The target was a DUF306 domain-containing protein from Bacteroidota.

Target sequence, possibly a single domain of the protein: MLNIGCRPSDKINKAVGITKATLENTRWALTELRAETITVENKPYLMFAKKSMVVNGFGGCNQLAGSYEVSGQKLKLNNIAVTRMFCQENMAVENSFLESLQVINSYRILGHELHLLQNDVLIARFQLAN

Starting nanobody, numbered sequentially rather than by an antibody scheme: QVQLVESGGGLVQAGGSLRLSCAASGSFSRGFFMGWYRQAPGKQRELVAAITFLLIAYYADSVKGRFTLSRDNAKNTVYLQMNSLKPEDTAVYYCNVALGSDYWGQGTQVTVSS

Here is the predicted structure of the unmutated complex.
Amino acid sequence: MLNIGCRPSDKINKAVGITKATLENTRWALTELRAETITVENKPYLMFAKKSMVVNGFGGCNQLAGSYEVSGQKLKLNNIAVTRMFCQENMAVENSFLESLQVINSYRILGHELHLLQNDVLIARFQLAN
Amino acid sequence: QVQLVESGGGLVQAGGSLRLSCAASGSFSRGFFMGWYRQAPGKQRELVAAITFLLIAYYADSVKGRFTLSRDNAKNTVYLQMNSLKPEDTAVYYCNVALGSDYWGQGTQVTVSS
């Protein structure tokens, strides 16, 4: 039986710099919403602050902030507040995004993607961003 | 219940400065946004500046570099320092606190004479 004196999986992970993406303290840029690809240049995004349990983000036109609750893969966004600007080009994307956030009840992370779900149905897909 | 107390408005000559303040009180200690909107006669109310509970500030393009918004979470108070004022800054300025719903102050007049 071959005895591997070190743990190759640990060494390989460190060598390539694989960092597990976590929900918190990560910028998540919206790439898909209700099965539609997001093509606007100023993409919506979310950031979940761990200590404060505050979510901050951008809906395409307005800034947004609120609170969140997380337990395992359960996730709920509460009291979402937005600034009140009008943008001719992005209001439809923003309105759809904000409406969709109201119904999210779980999440999963697959590699560098965040998925927000309602009752296991994919609602929104995000890509890790800088 | 949220109550907003605004102060600091008035008349100033172009190029001058004013500092607005807004203290929020009530049964809760935290708004996700606090900030200022303004409305000139015949115009829509527009965002001037907003700041999150995490002290991240956002500004309208027309005021960037001239206005500074700060927030004291312990006092639940927001301050708008307005420098290099222009006649087009003349408006009623409304404090806003957003926590799911929006709460508005009574408004304070800022008048910038040429």
């Amino acid at each position: 039986m071959l005895n591997i004196g070190c743990r190759p999986s640990d060494k390989i992970n460190k060598a390539v710099g694989i960092t597990k993406a976590t929900l918190e303290n990560t910028r998540w840029a919206l790439t898909e919403l209700r099965a539609e690809t997001i093509t606007v240049e100023n993409k919506p995004y979310l950031m979940f602050a761990k200590k404060s349990m505050v979510v901050n983000g951008f809906g395409g036109c307005n800034q947004l902030a609120g609170s969140y609750e997380v337990s395992g893969q359960k996730l709920k966004l509460n009291n979402i507040a937005v600034t009140r600007m009008f943008c001719q080009e992005n209001m439809a994307v923003e309105n759809s995004f904000l409406e969709s956030l109201q119904v999210i009840n779980s999440y999963r992370i697959l590699g560098h993607e965040l998925h927000l779900l309602q009752n296991d149905v994919l609602i929104a897909r995000f890509q890790l961003a800088n | 219940q949220v109550q907003l107390v605004e102060s600091g408005g008035g008349l100033v000559q172009a190029g001058g400065s004013l500092r607005l303040s807004c203290a929020a009180s009530g049964s809760f200690s935290r708004g996700f946004f606090m900030g200022w909107y303004r409305q000139a006669p015949g115009k829509q109310r527009e965002l001037v500046a907003a700041i999150t509970f995490l002290l991240i500030a956002y500004y309208a393009d027309s005021v960037k570099g001239r206005f500074t918004l700060s927030r004291d979470n312990a006092k639940n108070t927001v301050y708008l320092q307005m420098n290099s004022l222009k006649p087009e800054d003349t408006a009623v300025y409304y404090c806003n606190v957003a926590l799911g719903s929006d709460y508005w102050g009574q408004g304070t007049q800022v008048t910038v004479s040429s």

All structures here were computer models, and every effect on binding was predicted from them rather than measured.

The first mutant changed Leu54 to Phe in the nanobody's CDR2 loop, and the predicted effect was negative. Leucine had rested against the target's Val54, a match between two modest aliphatic side chains. The larger ring may have been awkward to fit there, but the mutant could not be placed reliably enough to tell.

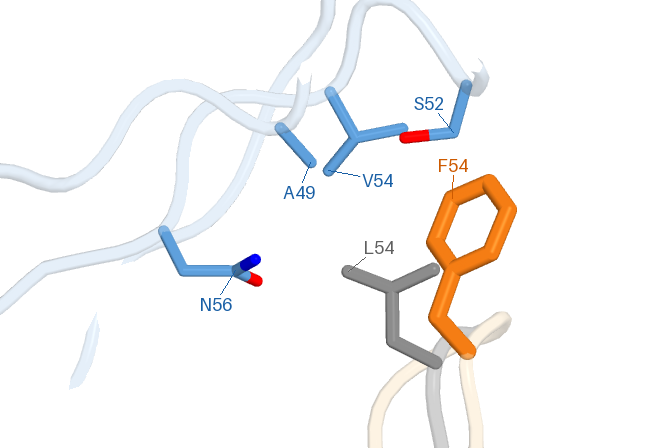
Leu54 to Phe, with the old side chain in gray, the new one in orange, and target residues Ala49, Ser52, Val54 and Asn56 in blue. Only one of the repeated predictions is pictured each time, with dashes for its possible hydrogen bonds; a bond that most other predictions lack is treated as absent in the text.

In CDR1, Phe33 to Leu was predicted to diminish binding. The phenylalanine had lain across two stretches of the target, Gln63 through Ala65 and Ala81 through Thr83. No dependable arrangement emerged for the mutant, though leucine, while still hydrophobic, probably lacked the shape to cover both.

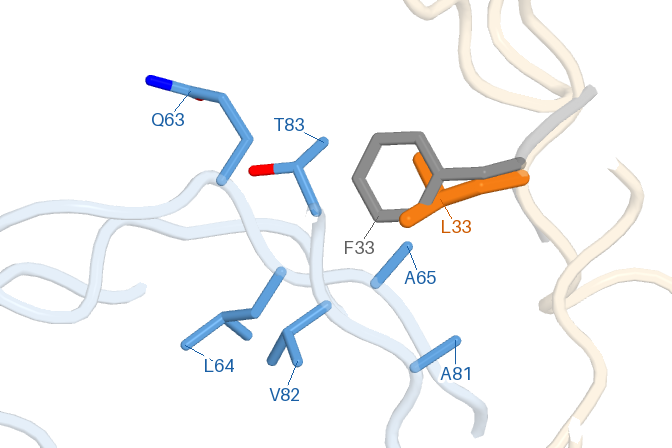
Phe33 to Leu, with the target's Gln63 through Ala65 and Ala81 through Thr83.

Next door, Phe32 to Leu was predicted to be harmful. This ring had covered the target's Ala65, Gly66, Ser67 and Asn79. Small residues leave a strand's backbone accessible, which may suit a flat aromatic side chain, although the leucine's own position was uncertain.

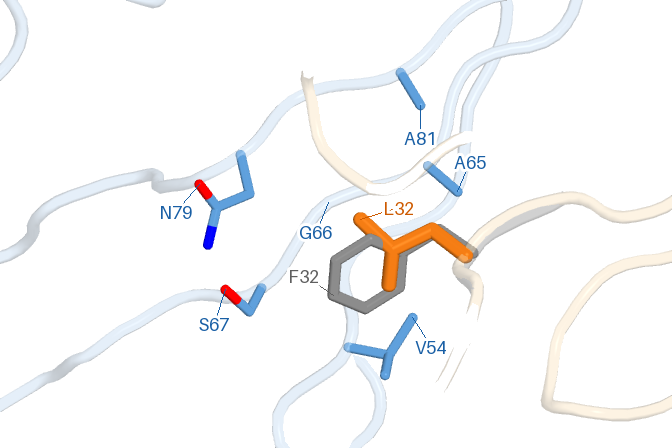
Phe32 to Leu, with target residues including Ala65, Gly66, Ser67 and Asn79.

With Phe33 to Pro, the modelled interface deteriorated sharply. The ring that had bridged the target's Ala65 and Ala81 regions was gone, and the binder had no convincing placement. Proline also restricts the backbone and lacks an amide hydrogen, so it may have disturbed the end of CDR1 as well.

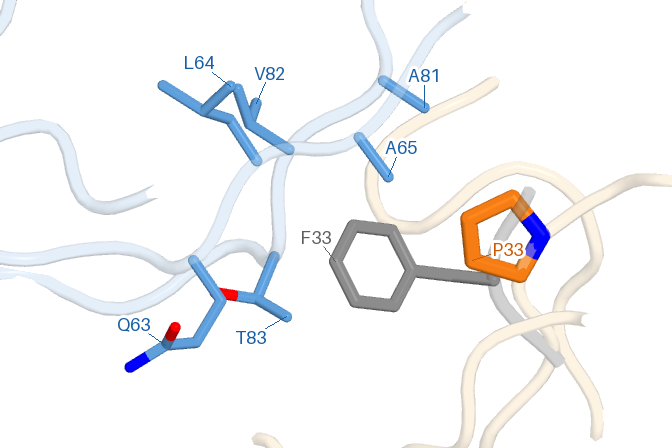
Phe33 to Pro, laid onto the earlier design's pose, with the target's Gln63 through Ala65 and Ala81 through Thr83.

Gly100 to Thr, in CDR3, was predicted to destabilize the complex. Glycine had only grazed the target's loop at Asn79, Ile80 and Ala81. The mutant's geometry was unresolved, but a branched side chain could have crowded that loop or restricted a turn that glycine made easily.

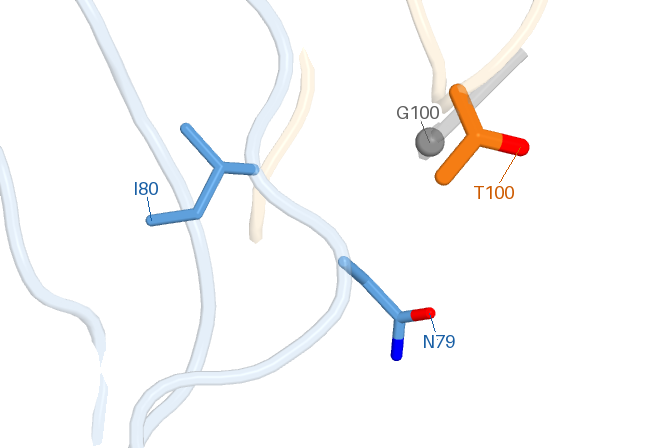
Gly100 to Thr, beside the target's Asn79 and Ile80.

At the same position, Gly100 to Lys had a negative predicted effect. Glycine's light touch on the target loop gave way to a model too uncertain to read. Since a long, flexible side chain and a short, branched one both lost, having a side chain at all may have been the difficulty. The starting design remained the incumbent.

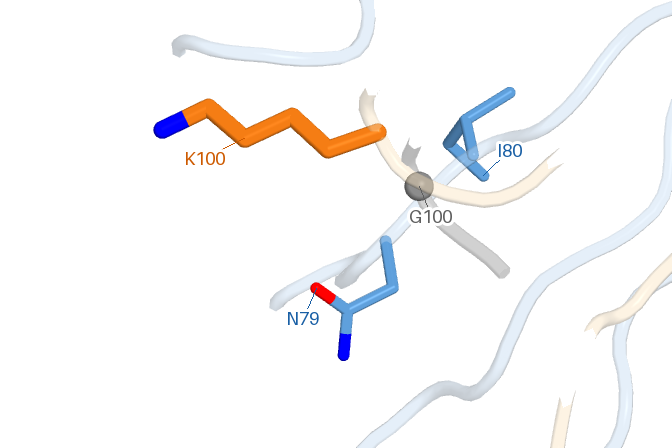
Gly100 to Lys, beside the target's Asn79 and Ile80.

One residue earlier in CDR3, Leu99 to Asp was predicted to boost binding greatly. Leucine had merely brushed the target's Ala81, whereas Asp99 made a hydrogen bond through its backbone to the target's Asn79. Over in CDR1, the binder's Arg30 also gained a hydrogen bond to the backbone of the target's Ser52.

Because Asp99 used its backbone, the gain did not look like simple charge pairing. More plausibly, replacing an underused hydrophobic side chain with a polar one let the loop settle better against the target. This mutant became the incumbent, and Asp99 was carried forward.

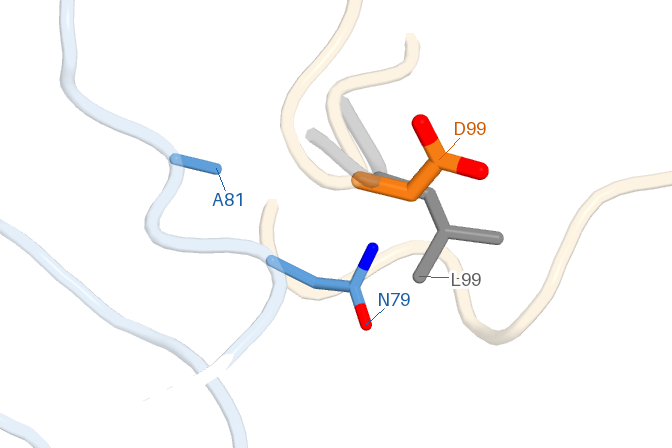
Leu99 to Asp, with the target's Asn79 and Ala81.

On that background, Thr52 to Val in CDR2 was predicted to be very harmful. Threonine had been in marginal contact with the target's Asn56, while valine lay just within reach of Ala65 and Ala81, with the binder sitting differently on the target. The two side chains are nearly the same size, so the lost hydroxyl may have mattered for holding the original arrangement. Such faint contacts did not explain the size of the loss.

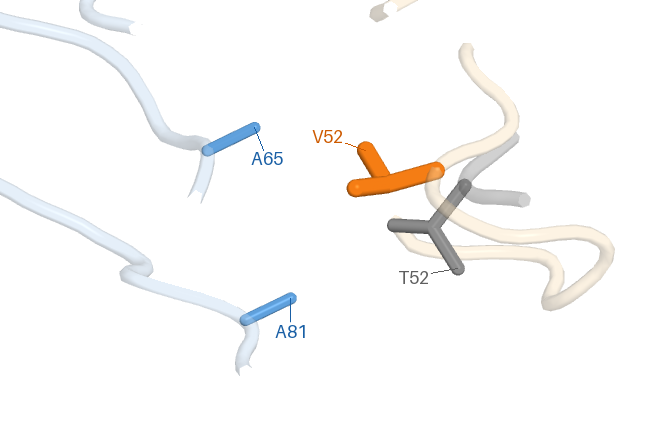
Thr52 to Val, with the old binder laid onto the new pose and the target's Ala65 and Ala81 drawn.

The modelled interface improved with Phe53 to Tyr, also in CDR2. Both rings only skimmed the target's Val54, so the contacts offered no clear reason. A hydroxyl might simply have been more comfortable at a partly exposed edge. The incumbent now carried both Tyr53 and Asp99.

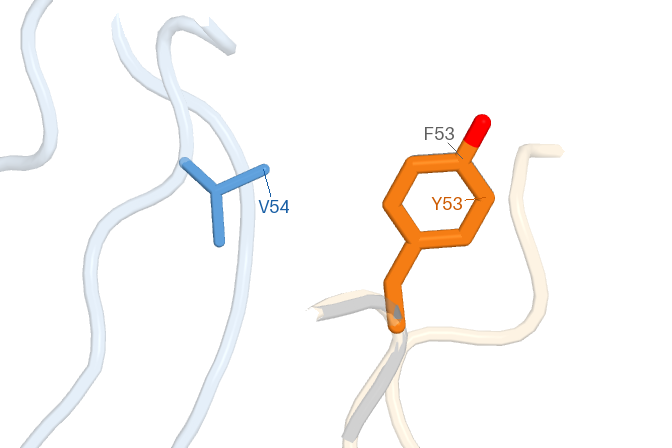
Phe53 to Tyr, near the target's Val54.

Arg30 to Gln was predicted to destabilize the complex severely. Arginine's hydrogen bond to the backbone of the target's Ser52 disappeared, leaving glutamine with only a glancing contact on Val54. The bond between the binder's Asp99 and the target's Asn79 went too. Glutamine can donate hydrogen bonds, but it is shorter and uncharged, and may have been unable to hold this end of the interface in place.

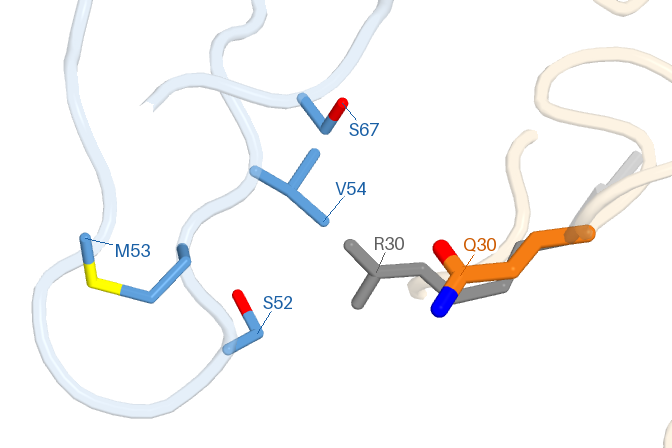
Arg30 to Gln, with the target's Ser52, Met53, Val54 and Ser67.

For Tyr58 to Gln, in CDR2, the predicted effect was strongly negative. In the incumbent, tyrosine both leaned on the target's Gln63 and hydrogen-bonded to it. Glutamine bonded to the target's backbone at Cys61 and Gln63, also bonded to Thr83, and nestled against Gln63, Thr83 and Met85. Elsewhere, the binder's Arg30 and Thr52 came to rest on the target's Val54 and Asn56, respectively.

Yet Asp99 lost its backbone bond to the target's Asn79. One reading is that the new contacts drew the binder away from a better fit at CDR3, and could not make up for that and the missing ring. A busier interface was not necessarily a better one.

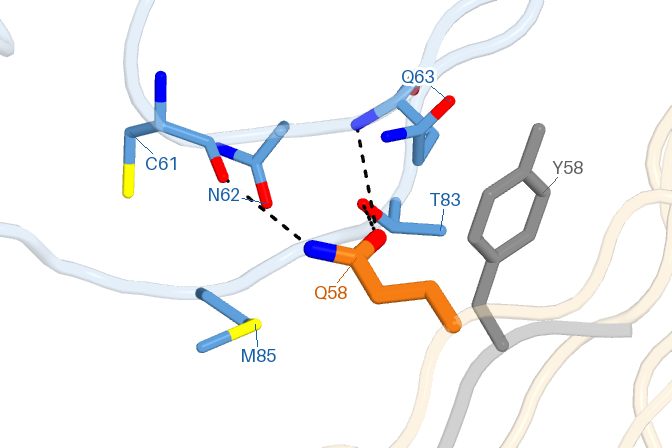
Tyr58 to Gln, with the target's Cys61, Asn62, Gln63, Thr83 and Met85.

Changing Phe33 to Trp was predicted to diminish binding substantially. Phenylalanine had sat against the target's Gln63 strand and Ala81 loop, and the tryptophan mutant found no trustworthy fit. Being aromatic was apparently not enough, perhaps because the double ring was too bulky for the space.

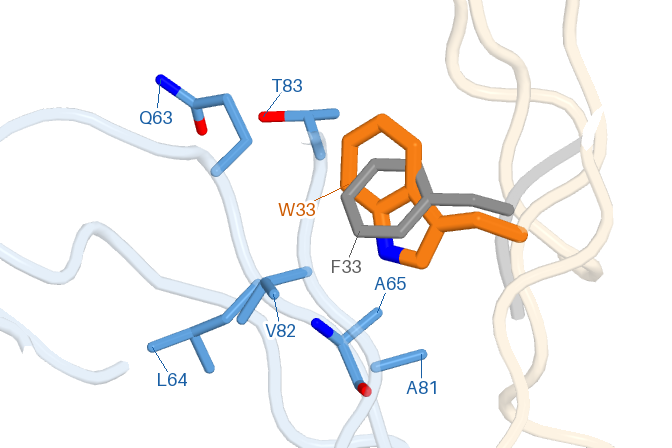
Phe33 to Trp, with the target's Gln63 through Ala65 and Ala81 through Thr83.

The CDR3 substitution Asp102 to Leu made the modelled interface deteriorate badly. Aspartate had formed a salt bridge with the target's Arg84. Although the mutant's placement was unclear, leucine could not have supplied the matching charge, which was the likely cost.

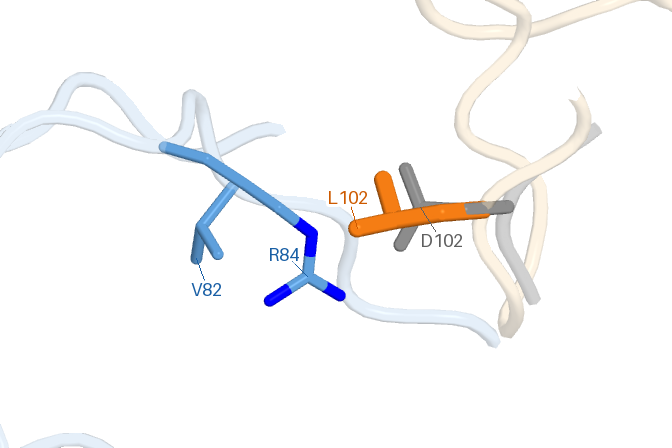
Asp102 to Leu, laid onto the earlier design's pose, with the target's Val82 and Arg84.

Gly100 to Glu was predicted to be harmful. Glutamate pressed against the target's Asn79, which glycine had hardly reached, but the neighboring Asp99 lost its backbone bond to that same residue. Together with the threonine and lysine mutants, this suggested that glycine gave CDR3 the room or flexibility to lie well along the target.

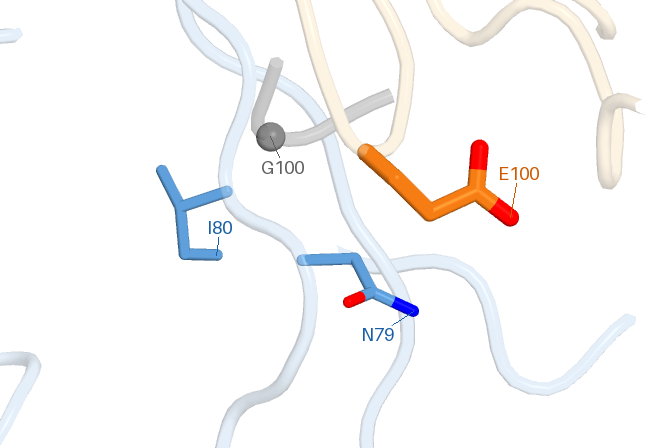
Gly100 to Glu, beside the target's Asn79 and Ile80.

A large negative effect was predicted for Phe33 to Asn. Phenylalanine's partners on the target had included the nonpolar Leu64, Ala65, Ala81 and Val82, and a small polar amide was probably a poor replacement, though the mutant's contacts could not be established. Like leucine, proline and tryptophan, asparagine seemed unable to reproduce the fit of a single flat ring.

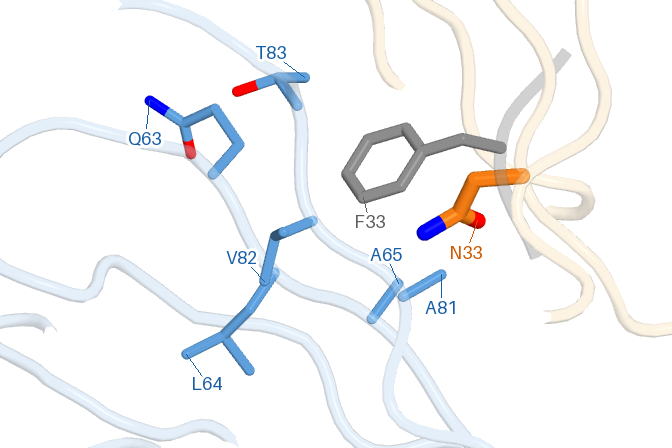
Phe33 to Asn, laid onto the earlier design's pose, with the target's Gln63 through Ala65 and Ala81 through Thr83.

Phe32 to Leu came up again, now alongside Tyr53 and Asp99, and was predicted to destabilize the complex. This time the contacts were readable. Leucine kept the target's Ala65, Gly66 and Asn79, lost Ser67 and picked up Val54, while the binder's Gly100 gained a backbone-to-backbone hydrogen bond with Asn79. Losing on both backgrounds suggested that the ring's broad coverage of the strand was worth more than these replacements.

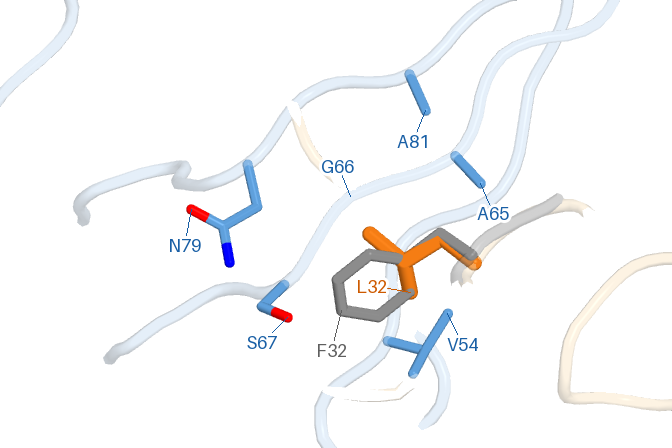
Phe32 to Leu, with the target's Val54, Ala65, Gly66, Ser67, Asn79 and Ala81.

Arg30 to Gly was predicted to diminish binding greatly. The hydrogen bond to the backbone of the target's Ser52 vanished, and glycine made no lasting contact in its place. As with glutamine, the likeliest explanation was the loss of arginine's long reach to that backbone.

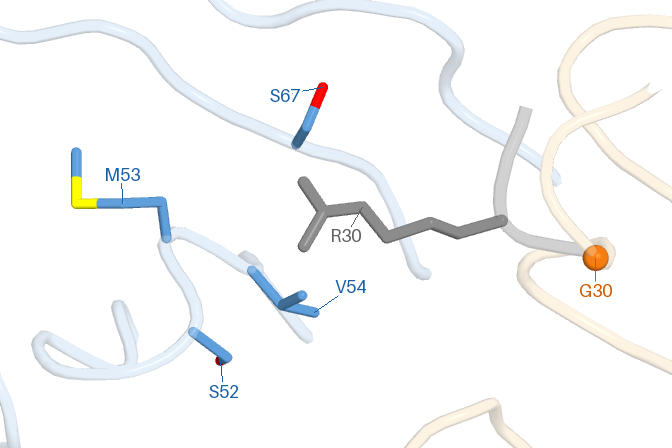
Arg30 to Gly, with the target's Ser52, Met53, Val54 and Ser67.

The best design overall therefore combined Leu99 to Asp with Phe53 to Tyr. It was predicted to bind far better than the starting nanobody, with moderate confidence in its modelled interface.

Final sequence: QVQLVESGGGLVQAGGSLRLSCAASGSFSRGFFMGWYRQAPGKQRELVAAITYLLIAYYADSVKGRFTLSRDNAKNTVYLQMNSLKPEDTAVYYCNVADGSDYWGQGTQVTVSS

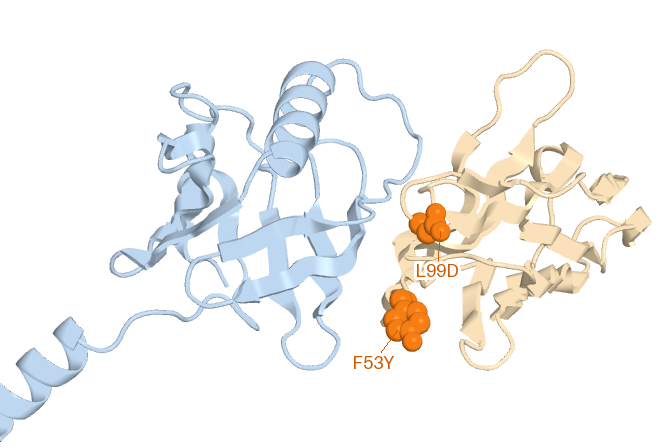
The whole final complex, with the target in pale blue, the binder in pale orange, and the substituted Tyr53 and Asp99 side chains as orange spheres.

Taken together, the predictions favored a binder built around two phenylalanines: Phe32 over the target's Ala65 through Ser67 and Asn79, and Phe33 across the Gln63 strand and Ala81 loop. Around them, they favored a long hydrogen-bond donor, Arg30, for the target's Ser52 backbone, a hydrogen-bonding ring, Tyr58, for Gln63, and a negative charge, Asp102, for Arg84. In CDR3, aspartate was much preferred to leucine at position 99, where the backbone met the target's Asn79, and glycine did best at 100. In CDR2, the preferences were Thr52, Tyr53 and the aliphatic Leu54. The framework's Tyr37 and Leu47 also contacted the target's Thr83 through Met85 stretch, but were never varied.

The predictions argued against shrinking either phenylalanine, enlarging positions 33 or 54, shortening Arg30, adding a side chain at 100, or making Thr52 or Asp102 hydrophobic. They also disfavored new contacts that came at the expense of Asp99's backbone bond to the target's Asn79.